# A helical minibinder at the surface of a guanylyltransferase

Let's begin with the surface our binder covers: a patch of strands, loops and flanking helices on molybdenum cofactor guanylyltransferase from Zetaproteobacteria. It mixes hydrophobic side chains with histidines, charged groups and exposed backbone, and a 63-residue minibinder lays two helices against it.

Here is the target: MIHDCTAVILAGGESKRMGQDKASILFQGQTLLQHSIKQLRPCFENVSVSVRKQRSDTDLRQILDNSENRAPMLGIAAALQAVHTDWIFVVGVDMPFVAHKLLKNMASKRENHDAVAVYSGGFMQPLCCFYRQTCWSKMQQSIQAERRSLKHLLKALNTHIISEHEARLYDPKLQSFVSLNTPTDLKTWSKT

And here is the starting binder: MTKKEKEKAKKELAKVRNETMKALGEVQNALEEAGNEKGARAIRKLMYAAIDGFAEVWEEIKK

The two are predicted to dock like this:
Amino acid sequence: MIHDCTAVILAGGESKRMGQDKASILFQGQTLLQHSIKQLRPCFENVSVSVRKQRSDTDLRQILDNSENRAPMLGIAAALQAVHTDWIFVVGVDMPFVAHKLLKNMASKRENHDAVAVYSGGFMQPLCCFYRQTCWSKMQQSIQAERRSLKHLLKALNTHIISEHEARLYDPKLQSFVSLNTPTDLKTWSKT
Amino acid sequence: MTKKEKEKAKKELAKVRNETMKALGEVQNALEEAGNEKGARAIRKLMYAAIDGFAEVWEEIKK
């Protein structure tokens, strides 16, 4: 159990290409939201979902992000304001394969940092990432300056950086960073 | 660049990128374990500079 941390599922994104809400997309007979909840509950006492509008398909605490902008930073800032834990773990609803060993290793790096992030695939991964309450003021400053890039924010924070090599020690396939965005993705990963 | 040259360059860049970030990450971890937060912050500045440089080279290869 990862202490003093709330898991926050970002369910406010939608796939305009598929004309449907991402959280409701079916994978192996369950919604992506159901998969995300199932993967997180073993590691977190508190799991919440960030939403654009109130949902009827979950009993999780819902954190409303009704901003005009669809940037994930706005949902994360709202979550930091809403929860009582010093940290949140943020994951997109379309990333249902977070490796628990990697998650625990990331959590162990928290200490006095503002964030813990993995560098993988040529960039920092901001949507499978730990953010501390200390991030909130810098997020607000970035939002007011119309800079909503989480990758830019992580540079300005005291972020512990986990290399791809270290991540592979706990997640050899780097499955934690797989996003299910297309029917091809759903088919590919249904066979693992 | 030809398609074959681009693929070779991308492969070598990804290898060097992974090796570099591994080495810098090990220094970060060692400095943090020793309680040297100023050193750890300095190494993270180097890591971010490397991340930016690798992204720029990647974009040049794609052209």

Every structure and binding effect we discuss is a model's prediction, so please don't take any as an experimental finding.

On the binder's first helix, Arg17 and Met21 rest against target Tyr119, while Gln28 and Glu32 hydrogen-bond to target His160. On its second helix, Met47, Tyr48 and Ile51 together cover target Tyr119, Met124 and Ile161. Throughout, residues numbered above 100 belong to the target. Each step edits the best design so far, which we'll call the incumbent, and is judged against it.

## 1. Glu37→Asp

In this binder, Glu37→Asp is predicted to leave binding about the same. The glutamate, on the second helix, only grazes target Asn158, and the shorter aspartate has no lasting partner. Binder Arg44 picks up a hydrogen bond to target His113, with no evident net benefit. We keep the starting design.

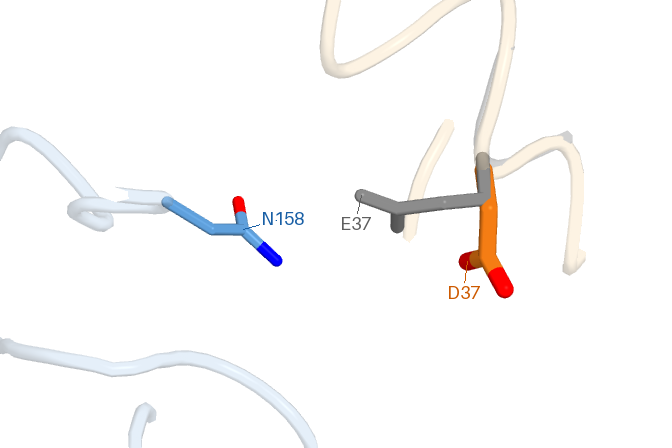
Glu37→Asp beside target Asn158, with the old side chain gray, the new one orange and the target's residues blue. Throughout, dashed lines are the polar contacts of just the one model drawn; the text counts only contacts that most of the models share.

## 2. Gln28→Ile and Glu37→Gln

Per the model, Gln28→Ile with Glu37→Gln probably lowers affinity sharply. Gln28 hydrogen-bonds to target His160 and the backbone of Ile161, which isoleucine's side chain cannot do. The variant has no reliable placement, so we can't inspect its contacts. Since position 37 has just tolerated a change, I suspect position 28, though this pair cannot prove it.

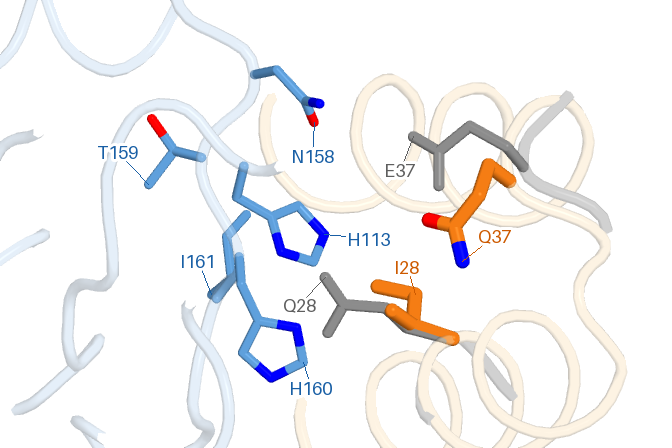
Gln28→Ile and Glu37→Gln overlaid on the earlier pose, near target Asn158, His160 and Ile161.

## 3. Lys22→Arg

The Lys22→Arg variant is expected to engage the target far less strongly than the incumbent does. Lys22, on the first helix, lies against target His165. Arginine keeps the positive charge, yet the model finds no convincing way to dock it. Its broad, flat tip may fit poorly here, but the contacts don't explain so large a loss.

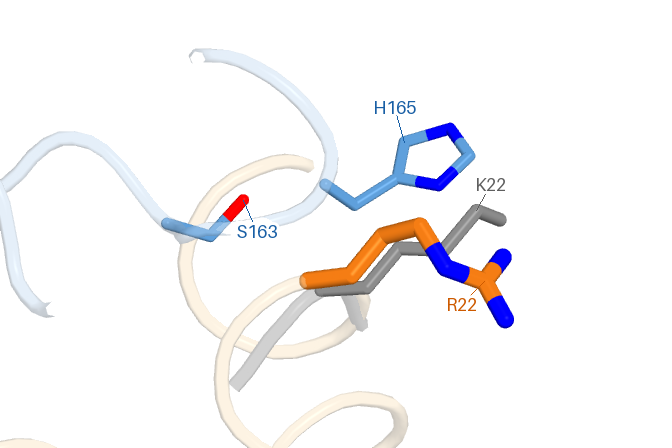
Lys22→Arg overlaid on the earlier pose, with target Ser163 and His165.

## 4. Met21→Arg

Computationally, the binder carrying Met21→Arg binds very unfavorably compared with the incumbent. Methionine offers a flexible, nonpolar surface to the ring of target Tyr119. With arginine there, the binding arrangement becomes uncertain. A likely reason is the cost of pulling a charged group out of water and into a hydrophobic contact.

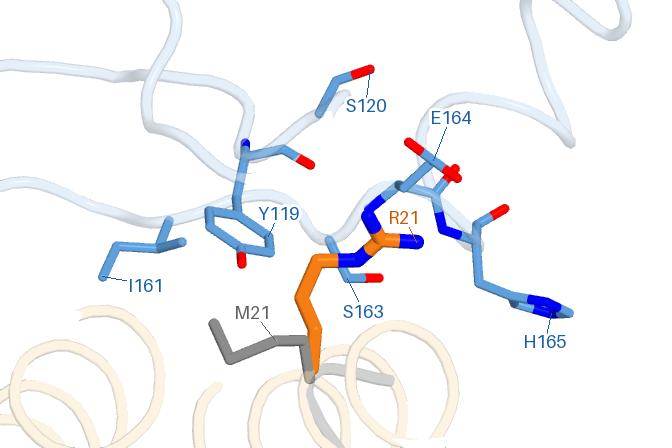
Met21→Arg overlaid on the earlier pose, among target Tyr119, Ile161, Glu164 and His165.

## 5. Glu32→Asn

In this binder, Glu32→Asn greatly boosts predicted binding. The glutamate hydrogen-bonds to target His113 and His160, while asparagine keeps only the bond to His160. Notice that a hydrogen bond disappears and the design still improves. Perhaps a short, neutral amide is easier to tuck beside these histidines than a carboxylate, although the contacts alone don't establish that. This variant becomes the incumbent.

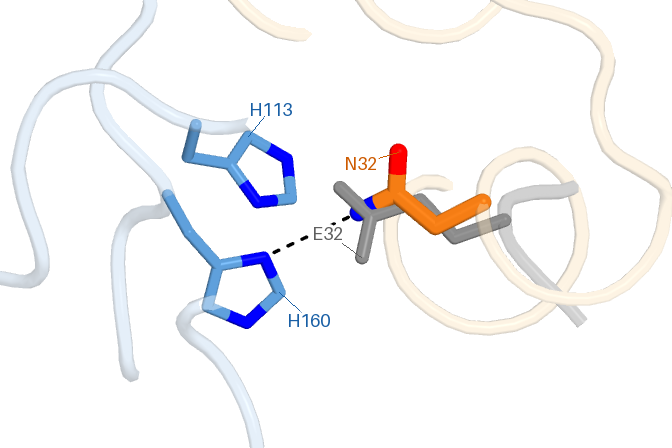
Glu32→Asn with target His113 and His160.

## 6. Arg44→His and Ile51→Trp

According to the model, Arg44→His with Ile51→Trp probably causes a large drop in affinity. Arg44, on the second helix, hydrogen-bonds to target Asn158 and the backbone of Thr159, while Ile51 sits against target Tyr119 and Met124. No trustworthy complex emerges for the variant. Histidine may be too short, tryptophan too bulky, or both.

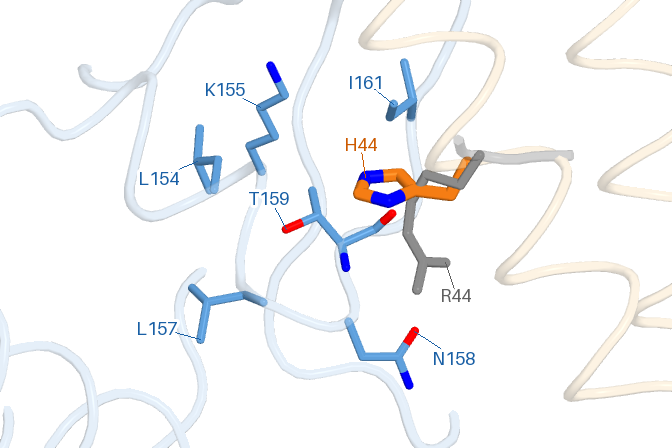
Arg44→His overlaid on the earlier pose, near target Asn158, Thr159 and Ile161.

## 7. Asn29→Ile and Phe54→Leu

The variant with Asn29→Ile and Phe54→Leu is predicted to hold the target much more weakly than the incumbent does. Asn29 hydrogen-bonds to target His160 and Glu166, whereas Phe54 merely brushes target Tyr119. Putting a hydrocarbon among those polar partners seems the likelier problem, but the edits come together and the model can't place the variant with confidence.

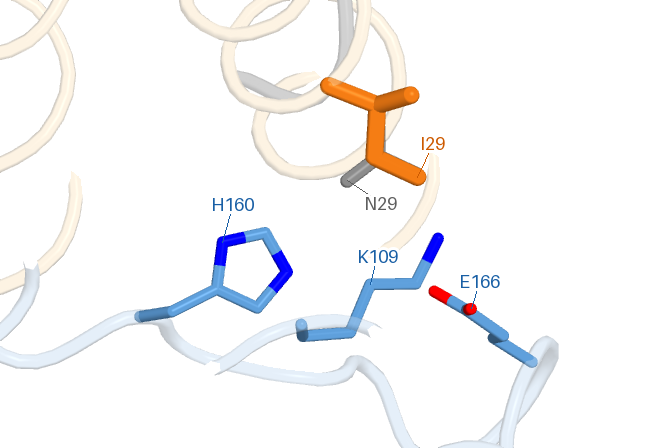
Asn29→Ile with target Lys109, His160 and Glu166.

## 8. Gln28→Lys and Tyr48→Phe

In the calculation, the binder carrying Gln28→Lys and Tyr48→Phe compares very poorly with the incumbent. Both original side chains hydrogen-bond to target backbone: Gln28 at Ile161, and Tyr48 at Leu154 and Lys155. Lysine swaps an amide for a charge, and phenylalanine lacks tyrosine's hydroxyl. Either change could be why no clear binding mode remains.

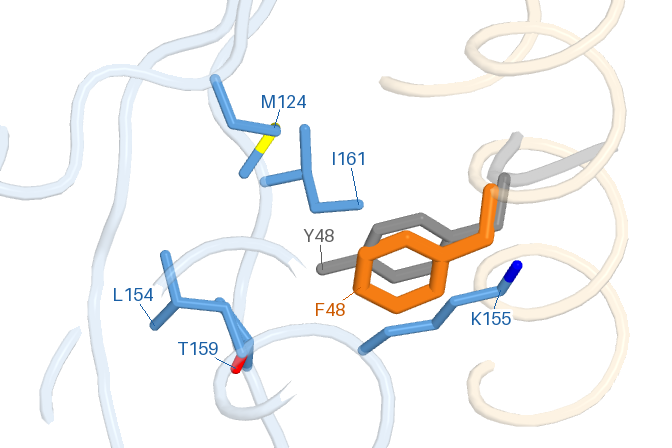
Tyr48→Phe overlaid on the earlier pose, near target Leu154, Lys155 and Ile161.

## 9. Ile51→Glu

Here, Ile51→Glu is predicted to reduce binding severely. Isoleucine nestles against target Tyr119 and Met124, and the glutamate variant has no dependable fit. This edit stands alone, so we can assign the loss to it. As at binder position 21, a charge seems unwelcome against this largely nonpolar surface.

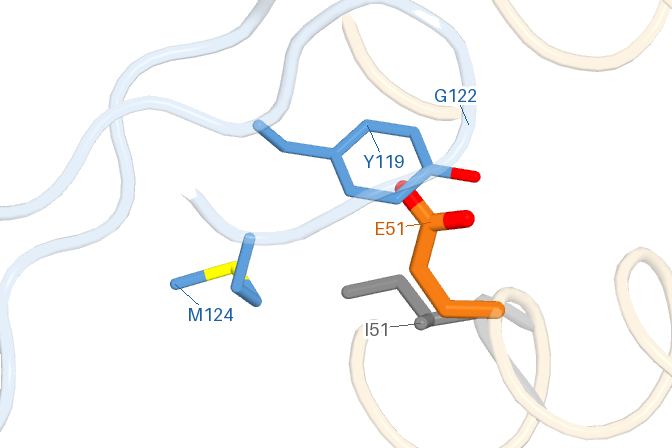
Ile51→Glu overlaid on the earlier pose, with target Tyr119, Gly122 and Met124.

## 10. Asn29→Gln and Ala40→Leu

Per the model, Asn29→Gln with Ala40→Leu probably boosts affinity. The longer amide at 29 trades hydrogen bonds with target His160 and Glu166 for a bond to Lys109. Binder Asn32 also switches partners, from target His160 to Glu111 and His113. At position 40, neither alanine nor leucine makes a sustained target contact. The gain might come from the rearranged polar network or from an effect of leucine within the binder. Both edits enter the incumbent.

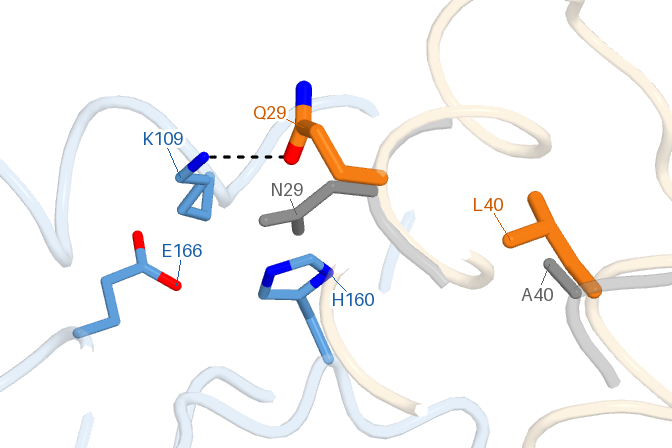
Asn29→Gln and Ala40→Leu, shown with target Lys109, His160 and Glu166.

## 11. Tyr48→Ser and Asp52→Glu

The variant with Tyr48→Ser and Asp52→Glu is modelled as engaging the target far less strongly than the incumbent does. Tyr48 lays its ring on target Lys155 and Ile161, and Asp52 forms a salt bridge with that same lysine. The variant docks differently, with Ser48 just skimming target Gln144 and Glu52 lacking a stable partner. Losing the ring plausibly removes an anchor, though the longer acid may contribute.

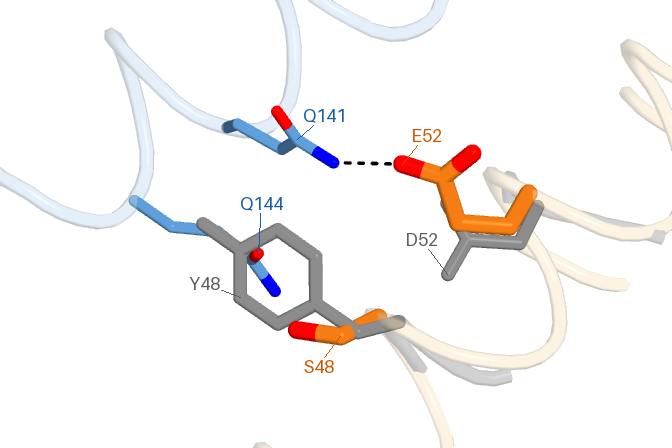
Tyr48→Ser and Asp52→Glu near target Gln141 and Gln144, with the old binder overlaid on the new pose.

## 12. Gln29→Asn and Tyr48→Trp

Computationally, the binder carrying Gln29→Asn and Tyr48→Trp binds favorably compared with the incumbent. Tryptophan gives up tyrosine's hydrogen bonds to the backbone, but its larger ring system spreads beyond target Lys155 and Ile161 onto Met124, Lys151 and Leu154. Remember that lysine has a long hydrocarbon stem, a good resting place for an aromatic ring.

Meanwhile, the restored Asn29 keeps target Lys109 and regains His160 and Glu166. Binder Asp52 adds a salt bridge to target Lys151, and Arg44 gains hydrogen bonds to target His113 and the Thr159 backbone while no longer leaning on Asn158. We can't divide the credit between the edits, and both go forward.

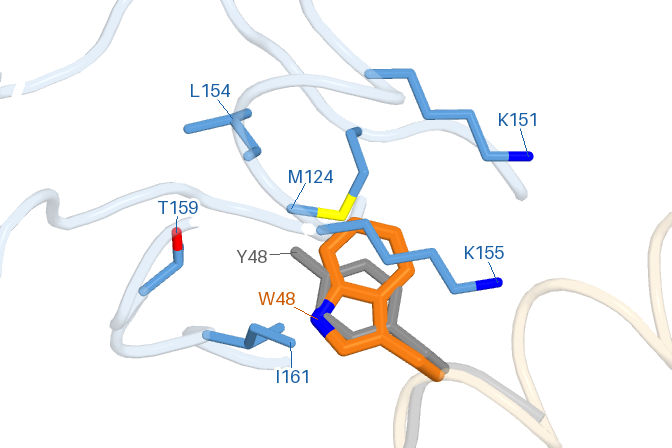
Tyr48→Trp among target Met124, Lys151, Leu154, Lys155 and Ile161.

## 13. Ile51→Leu

In this binder, Ile51→Leu reduces predicted binding. Both isomers touch target Tyr119, so look at the rest of the interface. Binder Met21 loses Tyr119, Arg17 loses Gly122, and Arg44 loses its bond to the Thr159 backbone. New packing by Asn32 and Arg44 apparently doesn't compensate. My reading is that moving the side chain's branch point changes how the helices sit.

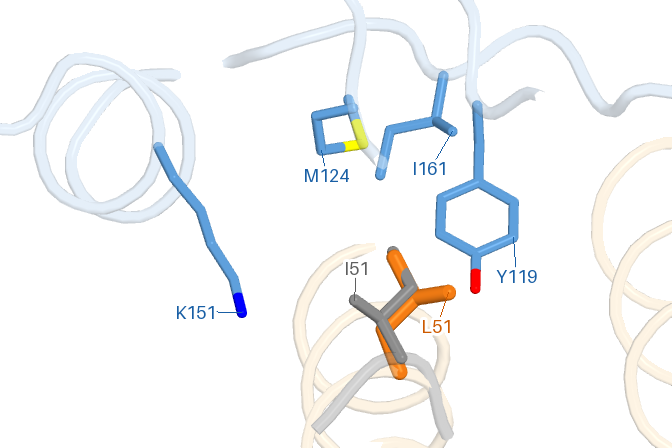
Ile51→Leu with target Tyr119, Met124, Lys151 and Ile161.

## 14. Gln28→Glu and Ile51→Val

By the model's account, Gln28→Glu with Ile51→Val probably lowers affinity a great deal. Valine still reaches target Tyr119. Glutamate hydrogen-bonds to target His160 but loses glutamine's bond to the Ile161 backbone, perhaps because a carboxylate has no hydrogen to donate. That fits the other replacements at 28, though each came with a second edit.

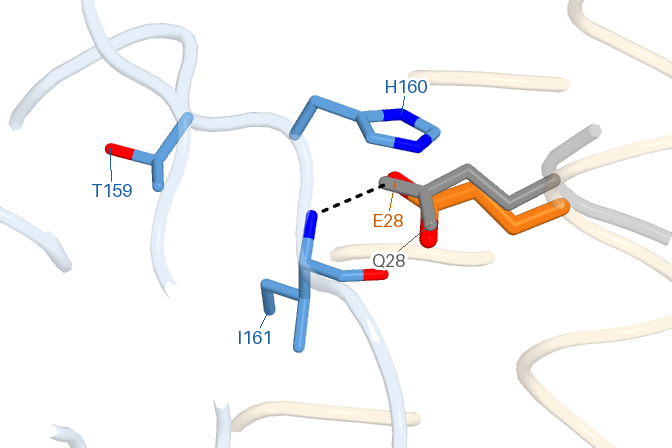
Gln28→Glu beside target Thr159, His160 and Ile161.

## 15. Arg44→Lys

The Arg44→Lys variant is expected to engage the target about as strongly as the incumbent does. Lysine preserves the hydrogen bonds to target His113 and the Thr159 backbone, adds one to Asn158, and gives up the packing against Thr159. Either long, positively charged donor seems to serve. The incumbent keeps its arginine.

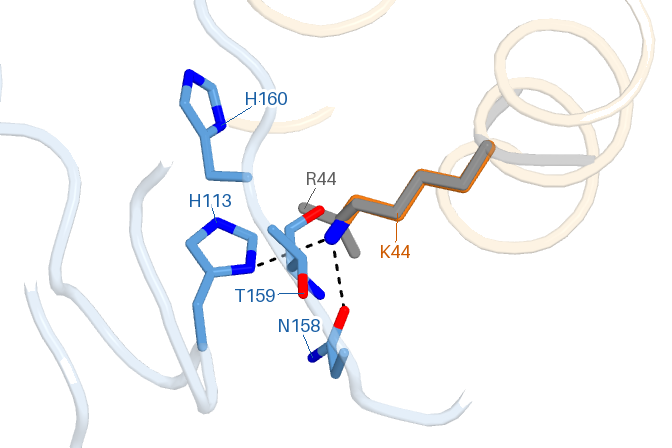
Arg44→Lys with target His113, Asn158, Thr159 and His160.

## 16. Lys22→Leu and Ile51→Val

As computed, the binder carrying Lys22→Leu and Ile51→Val binds less well than the incumbent. Leu22 still meets target His165, and Val51 still meets Tyr119. Farther off, binder Leu40 now touches target His113, while Arg44 settles against Asn158 and loses its bonds to His113 and the Thr159 backbone. Those lost bonds may matter, but neither edit is isolated. Valine also appears in step 14, where the larger loss hints that Glu28 carries a cost of its own.

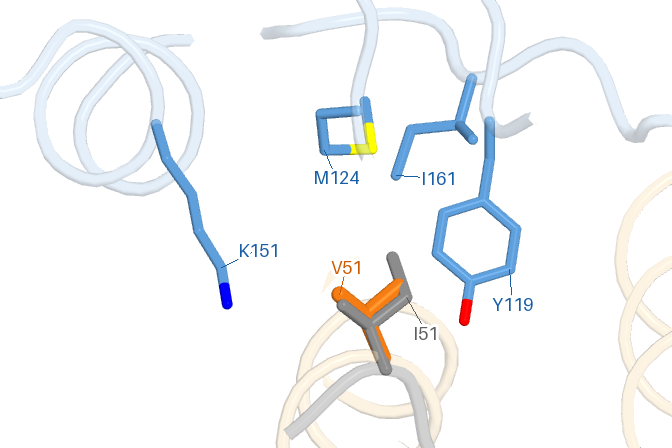
Ile51→Val with target Tyr119, Met124, Lys151 and Ile161.

## 17. Arg44→Glu and Trp48→Met

In this binder, Arg44→Glu with Trp48→Met is predicted to weaken binding drastically. One edit reverses the charge facing target His113 and Thr159, and the other removes the broad ring covering target Met124 and its neighbors. The binder shifts to another arrangement, with Met48 against target Gln141 and Gln144, and Glu44 scarcely reaching Gln144. Either edit could have unseated it.

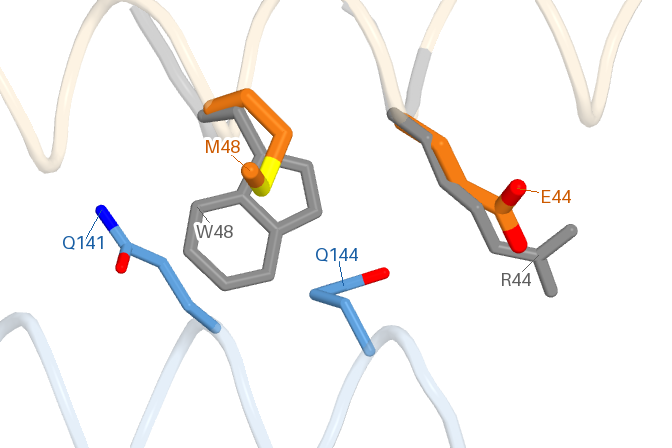
Trp48→Met and Arg44→Glu near target Gln141 and Gln144, with the old binder overlaid on the new pose.

## What this target wants from a binder

The best design overall is the incumbent from step 12: MTKKEKEKAKKELAKVRNETMKALGEVQNALNEAGNEKGLRAIRKLMWAAIDGFAEVWEEIKK

It carries Glu32→Asn, Ala40→Leu and Tyr48→Trp, with position 29 back at its original asparagine. It is predicted to bind far better than the start, and the model is confident in its interface.

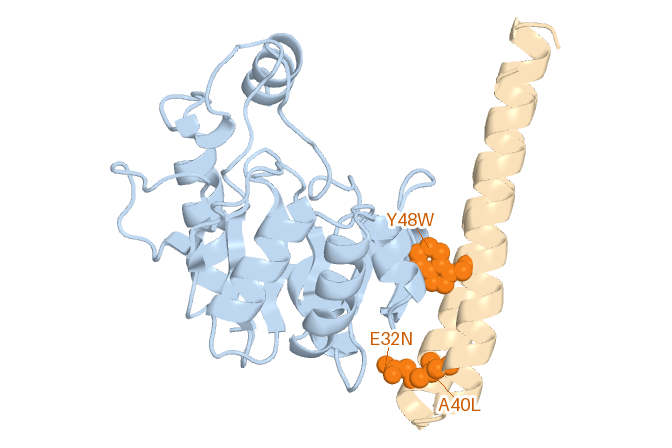
The final complex, with the target pale blue, the binder pale orange and side chains that differ from the start as orange spheres.

So what should you take away? The predictions favor a hydrophobic center: binder Met21 and Ile51 on target Tyr119, Met47 on Ile161, and a broad aromatic, Trp48, across Met124 and the helix bearing Lys151 and Lys155.

Around it, they favor neutral amides on the first helix, with Gln28 at the target's Ile161 backbone, Asn29 among Lys109, His160 and Glu166, and Asn32 beside His113. Asn32 is the only gain traced to a single edit. Position 44 suits arginine or lysine, and lysine remains the best residue tried at 22. Binder Asp52 pairs with target Lys151 and Lys155, while Arg17 and Asn18 add contacts that no edit tests.

Finally, the predictions argue against charge at 21 or 51, arginine at 22, and even leucine at 51. Less directly, because the evidence comes from paired edits, they also discourage replacing Gln28, making 29 hydrophobic, putting histidine or an acid at 44, and shrinking the aromatic side chain at 48.